# Minibinder designs against an unannotated protein from Actinomycetes bacterium

Target sequence, possibly one domain of the protein: MQIPSVVPQATLVSRFPTSDMDLAFVVPEEVSAESVRATILQATPTDQQSGWVAAQVELFDVFRSEQLGLGLKSLAFSLRFQAFDRTLTDEEVTEVRLKIIDAVEQQHRGHLRS

Starting binder: QYYYPIYYLRRFRNGRLRRFRRPYPGRSFEDVEEFYRELRRDGITDIHATDLQEEFGLSFEEALRYYRDLRRKYQ

Here is the predicted structure of the unmutated complex.
Amino acid sequence: MQIPSVVPQATLVSRFPTSDMDLAFVVPEEVSAESVRATILQATPTDQQSGWVAAQVELFDVFRSEQLGLGLKSLAFSLRFQAFDRTLTDEEVTEVRLKIIDAVEQQHRGHLRS
Amino acid sequence: QYYYPIYYLRRFRNGRLRRFRRPYPGRSFEDVEEFYRELRRDGITDIHATDLQEEFGLSFEEALRYYRDLRRKYQ
């Protein structure tokens, strides 16, 4: 008798430390937070064959202010990355960060807040 | 301009004015948390990372990180 084996996703996050960052983007009001979140996920190397583990991307704030400008909003995300086979280096994390920023800017006309 | 010797005034986005101690003793999370709790206790809930950045002279990245942690701790 064979019993199917199902391994729950994301239960293996304790093997190696996460690398964390927070990013906030100013985007047009019509841009959904989910579309930006999807862009962030697509820009990260989440393929297990490459040795990366899927990033966790959480929206934790939506901010509107006259100082941002009419028709704009700020979306703040908490990002957590880890690999299955190593601790990510600062250089690797920086490269992912830059790819994410570029993707959001290109796809949503977003600007990173600084 | 009328200030008490150890206080200054700050206007928040909801139009409220608040008197704050000056200077705050540092820039640690604990110092920022004390400021955040003081505001919330006084009913000022429109507090964002830029308020922390301005008050403590933080980089936006530092202020955003502290803001995230405070949001999670205090909702």

None of these binders has been made or tested, so all structures and binding outcomes are predictions.

## Design 1: T50V

Given T50V, the model expects greatly improved binding over the starting binder. T50, in the binder's second helix, only grazes target F63 and R113, whereas V50 rests against the F63 ring. Valine is about the size of threonine but has a methyl in place of the hydroxyl, which probably makes it a better neighbor for an aromatic side chain. This design becomes the incumbent, the best so far and the base for further replacements.

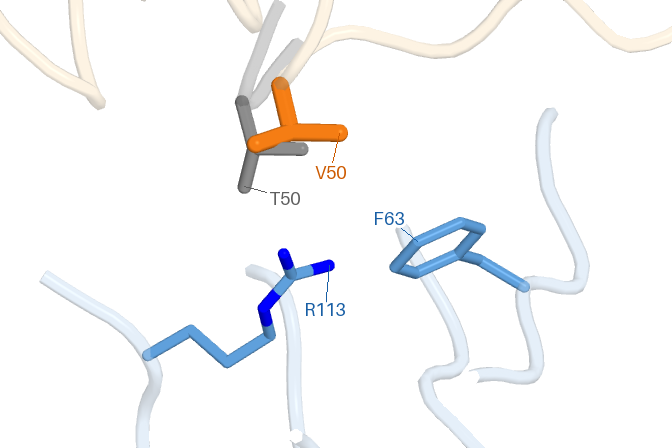
T50V beside target F63 and R113, with the old side chain in gray, the new one in orange and target residues in blue. Throughout, dashed lines are the polar contacts of just the one model drawn; only those that persist from model to model count as bonds in the text.

## Design 2: L64R

The computed verdict on L64R is strongly detrimental. L64, in the binder's third helix, lies against target D22 and F60. With arginine there, the model cannot place the binder with confidence. Although the acidic D22 is close, a long, charged side chain seems a poor substitute for compact, nonpolar leucine beside the target's phenylalanine. The incumbent keeps L64.

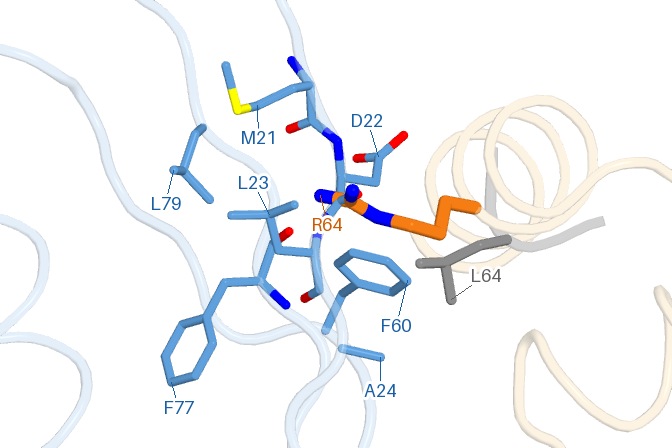
L64R laid onto the incumbent's pose, near target D22, L23, A24 and F60.

## Design 3: D42R

Were the binder to take on D42R, its predicted binding would stay about the same. Position 42 is in the binder's first helix, and neither aspartate nor arginine keeps up a contact with the target. That presumably explains why even a reversal of charge matters so little. The replacement is not carried forward.

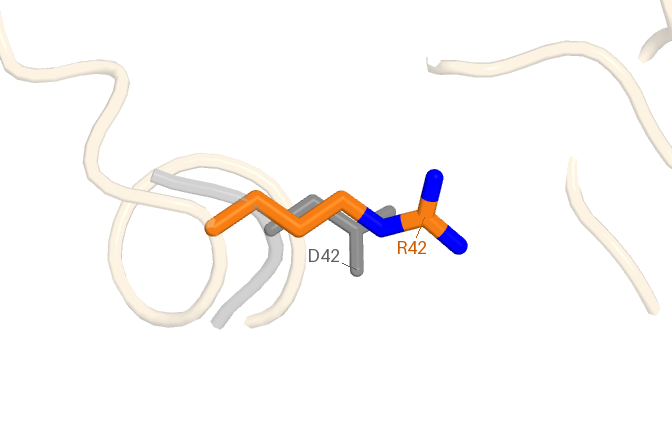
D42R, with no target residue close enough to be drawn.

## Design 4: R68G

With R68G, the model expects essentially unaltered binding. R68, in the binder's third helix, lies across target D22, F60 and S78 and forms a salt bridge with D22. Glycine has no side chain and only brushes the first two.

Its neighbors adjust. Binder R65 takes up a salt bridge with target D22, binder L64 reaches target A24, and binder R71 settles against target F60, although binder R72 loses its salt bridge with target E58. The new contacts may offset the missing arginine. The incumbent retains R68.

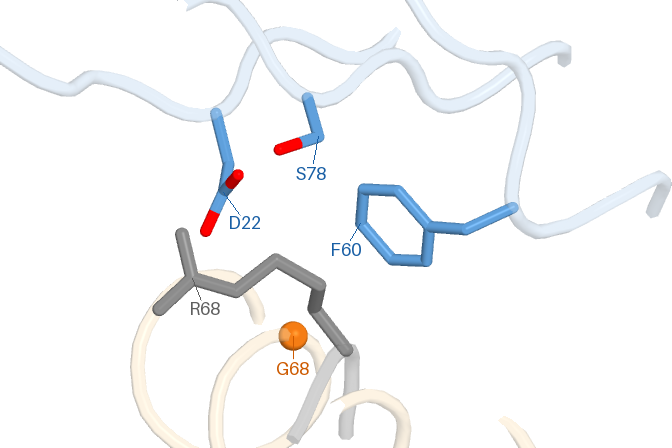
R68G beside target D22, F60 and S78.

## Design 5: R68A

R68A is predicted to be severely detrimental. Alanine is too short to reproduce the arginine's packing on target F60 and S78, cannot pair with target D22, and leaves the model without a reliable binding pose. Side-chain loss cannot be the whole explanation, since glycine removes even more and is tolerated. The contacts do not account for that difference. The incumbent stands.

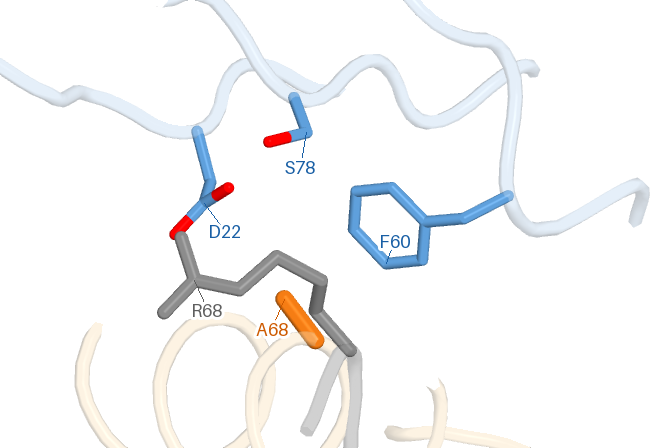
R68A beside target D22, F60 and S78.

## Design 6: R68Y

If the binder took on R68Y, the predicted result would be a large loss of binding. No dependable pose emerges. Tyrosine might seem a natural partner for target F60, but it is uncharged and far less flexible than arginine. It may be unable to lie along target D22, F60 and S78 in the same way, while still occupying space that glycine leaves free. The replacement is dropped.

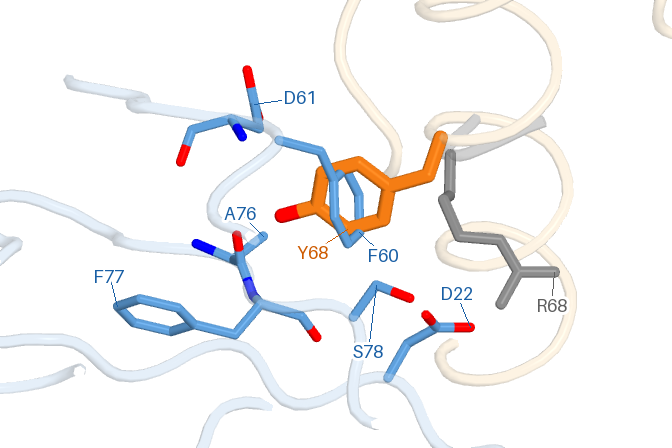
R68Y laid onto the incumbent's pose, near target D22, F60, D61 and S78.

## Design 7: R68H

Given R68H, the model expects sharply diminished binding. Again the binder's placement is uncertain. Histidine has a smaller ring than tyrosine and can form hydrogen bonds, but it is mostly neutral and lacks arginine's reach. It plausibly offers neither the salt bridge with target D22 nor the room for rearrangement seen with glycine. R68 stays.

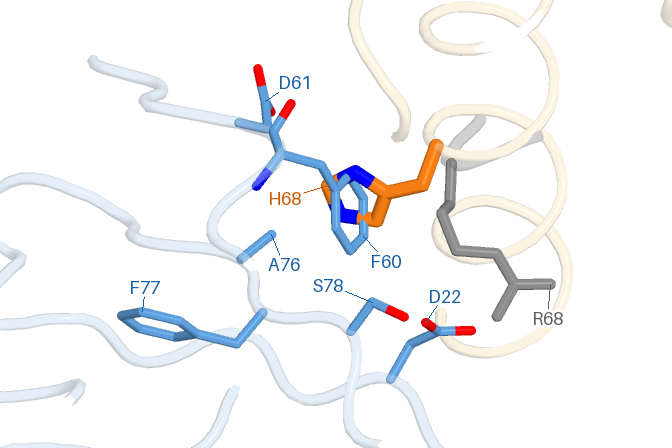
R68H laid onto the incumbent's pose, near target D22, F60, D61 and S78.

## Design 8: Y67L

The computed verdict on Y67L is beneficial. Y67, in the binder's third helix, sits against target F60 and D61 and hydrogen-bonds to D61. Leucine keeps only the packing against D61, so the contacts alone do not explain the gain. A smaller side chain well suited to helices may let this part of the binder seat more comfortably, and the hydrogen bond appears dispensable. The new incumbent carries both T50V and Y67L.

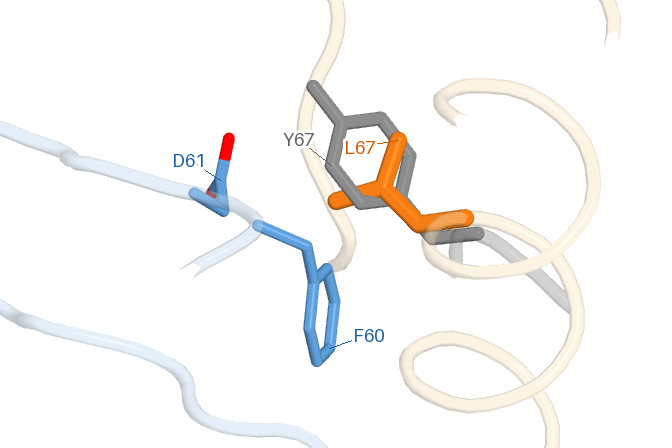
Y67L beside target F60 and D61.

## Design 9: L64W

Were the binder to adopt L64W, much of its predicted binding would be lost. Leucine fits against target D22 and F60, but with tryptophan the model finds no convincing arrangement of the two proteins. Tryptophan is largely nonpolar, so hydrophobicity alone does not seem sufficient here. Like arginine, it may simply be too big for the space. The incumbent is unchanged.

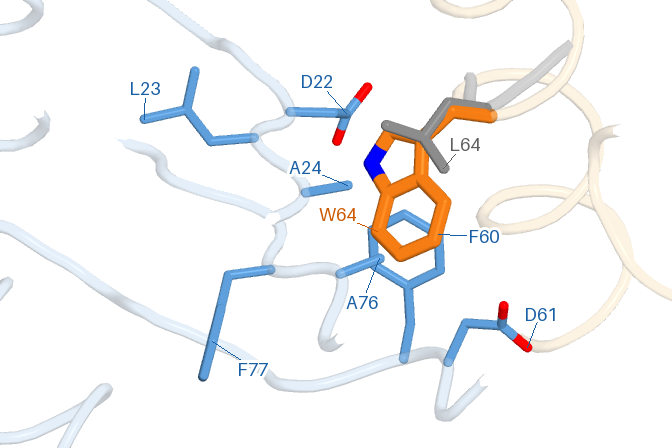
L64W laid onto the incumbent's pose, near target D22, L23, A24 and F60.

## Design 10: R72M

With R72M, the model expects binding to be little altered. R72, near the end of the binder's third helix, forms a salt bridge with target E58 and a hydrogen bond with target S78, but also sits close to the like-charged target R80. Methionine makes no lasting contact with the target, and binder R68 now lies near that R80 instead. The arginine's attractions and repulsion may roughly cancel, or all may be weak at this edge of the interface. The incumbent keeps R72.

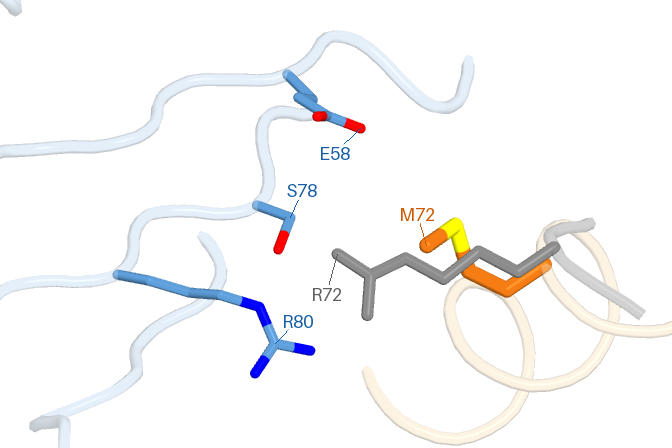
R72M beside target E58, S78 and R80.

## Design 11: L64K

L64K is predicted to be strongly detrimental. The leucine's packing against target D22 and F60 gives way to a complex the model cannot resolve with confidence. Lysine is slimmer than arginine or tryptophan, but it too reaches farther than leucine, and it brings a charge beside the target's aromatic ring. Together, these replacements suggest a site that needs a compact, nonpolar side chain. L64 remains.

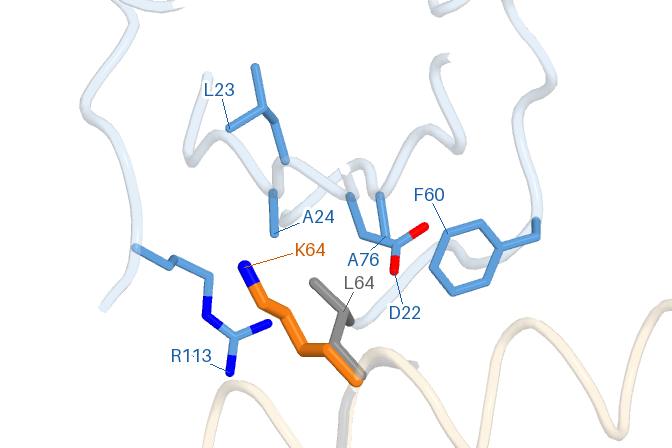
L64K laid onto the incumbent's pose, near target D22, L23, A24 and F60.

## Design 12: R65A

If the binder took on R65A, there would be no real change in predicted binding. Position 65, in the binder's third helix, only skims target D22 with either side chain. Binder R68 already supplies a salt bridge to that aspartate, so R65 probably has little to contribute in this background. The replacement is not kept.

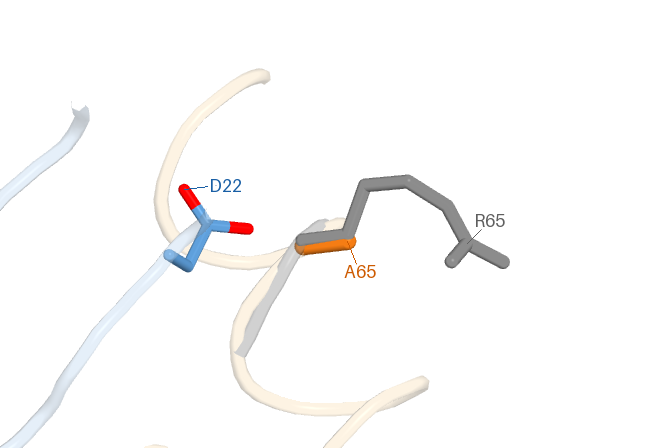
R65A beside target D22.

## Design 13: R71K

Given R71K, the model expects about the same binding. R71, in the binder's third helix, makes a salt bridge with target D61 and a hydrogen bond to the backbone of target F60. Lysine preserves the salt bridge but gives up the backbone bond, while H48, in a binder loop, gains packing against target D61. Positive charge may be the useful feature, though no uncharged replacement tests that idea. The incumbent retains R71.

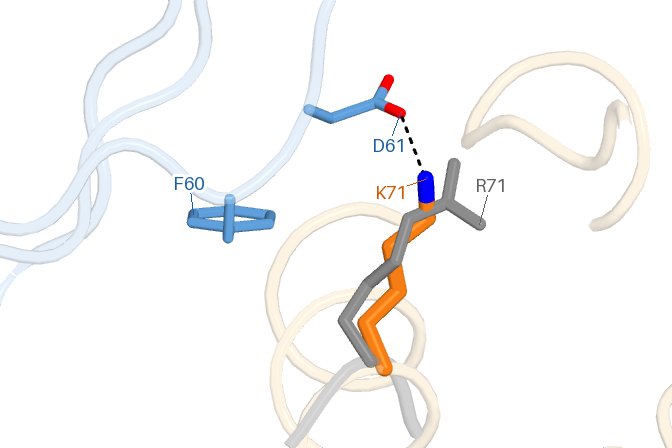
R71K beside target F60 and D61.

## Design 14: R72V

The computed verdict on R72V is inconsequential. The short, nonpolar valine has no persistent target contact, so the arginine's bonds to target E58 and S78 disappear along with its closeness to target R80. Other binder arginines change partners: R68 leaves its salt bridge with target D22 and hydrogen-bonds to target S78, while R65 pairs with D22. This flexibility may cushion the loss. The incumbent stands.

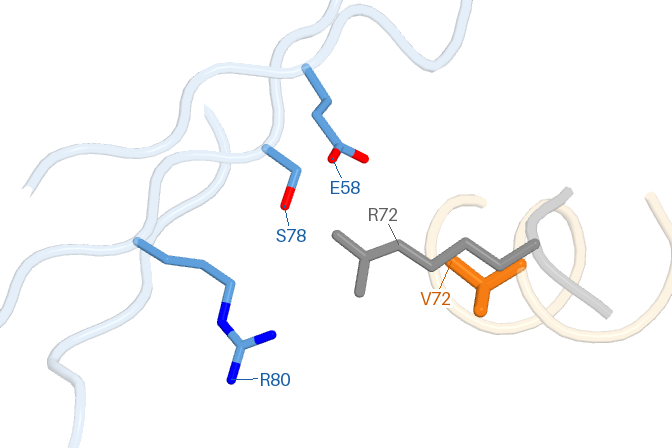
R72V beside target E58, S78 and R80.

## Design 15: R72H

Were the binder to adopt R72H, predicted binding would hardly move. Histidine makes a hydrogen bond to target E58 in place of the salt bridge, and it neither bonds to target S78 nor puts a like charge near target R80. Since methionine and valine do about as well without any steady contact, the link to E58 seems to add little. The incumbent again keeps R72.

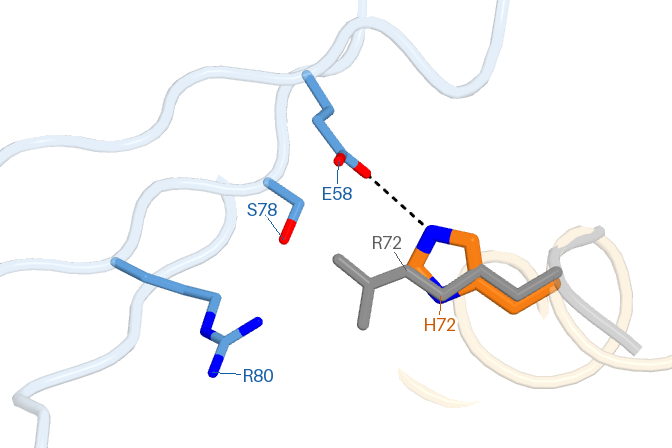
R72H beside target E58, S78 and R80.

## Design 16: R68Y

With R68Y, now in the background containing Y67L, the model expects greatly diminished binding. This time there is a pose to inspect, but it has shifted. Tyrosine lies against target F60 and S78 without the arginine's packing or salt bridge at target D22, and binder R72 loses its bonds to target E58 and S78.

Those R72 bonds are dispensable in other designs, so their loss is probably a symptom of the shift. A likelier cause is that the rigid ring fits only by displacing the binder. The incumbent holds.

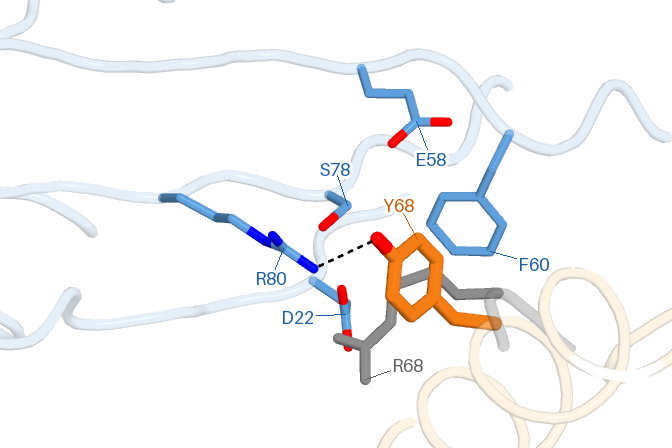
R68Y beside target D22, E58, F60, S78 and R80.

## The resulting binder

The best design overall carries T50V and Y67L. Its interface is modelled with confidence, and its predicted binding is far better than that of the starting binder.

Final sequence: QYYYPIYYLRRFRNGRLRRFRRPYPGRSFEDVEEFYRELRRDGITDIHAVDLQEEFGLSFEEALRYLRDLRRKYQ

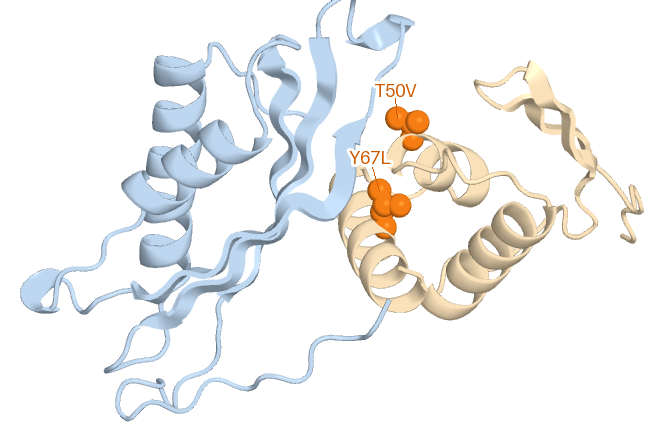
The whole final complex, with the target in pale blue, the binder in pale orange and the side chains changed by T50V and Y67L as orange spheres.

## What this target wants from a binder

The predictions favor a binder that lays a helix across the target's strands, covering target F60 and offering positive charges to the acidic D22 and D61 nearby. Binder position 64 appears to need a compact, nonpolar side chain such as leucine, and arginine, lysine and tryptophan are to be avoided there. Position 68 is safest as arginine, which combines packing with a salt bridge to target D22. Alanine, histidine and tyrosine fare badly, while glycine is a tolerated exception. Leucine is preferred to tyrosine at binder position 67, and either arginine or lysine at 71 can pair with target D61.

At target F63, the predictions favor nonpolar valine over threonine at binder position 50. Binder R13 and H48 also lie against that ring, and the binder's own F60 rests on target A24, R113 and S114, but these binder residues are never varied, so their requirements are unknown. Binder positions 42, 65 and 72 accept the replacements tried with little predicted effect, which suggests that a close fit around the target's two phenylalanines matters more than charged contacts at the rim.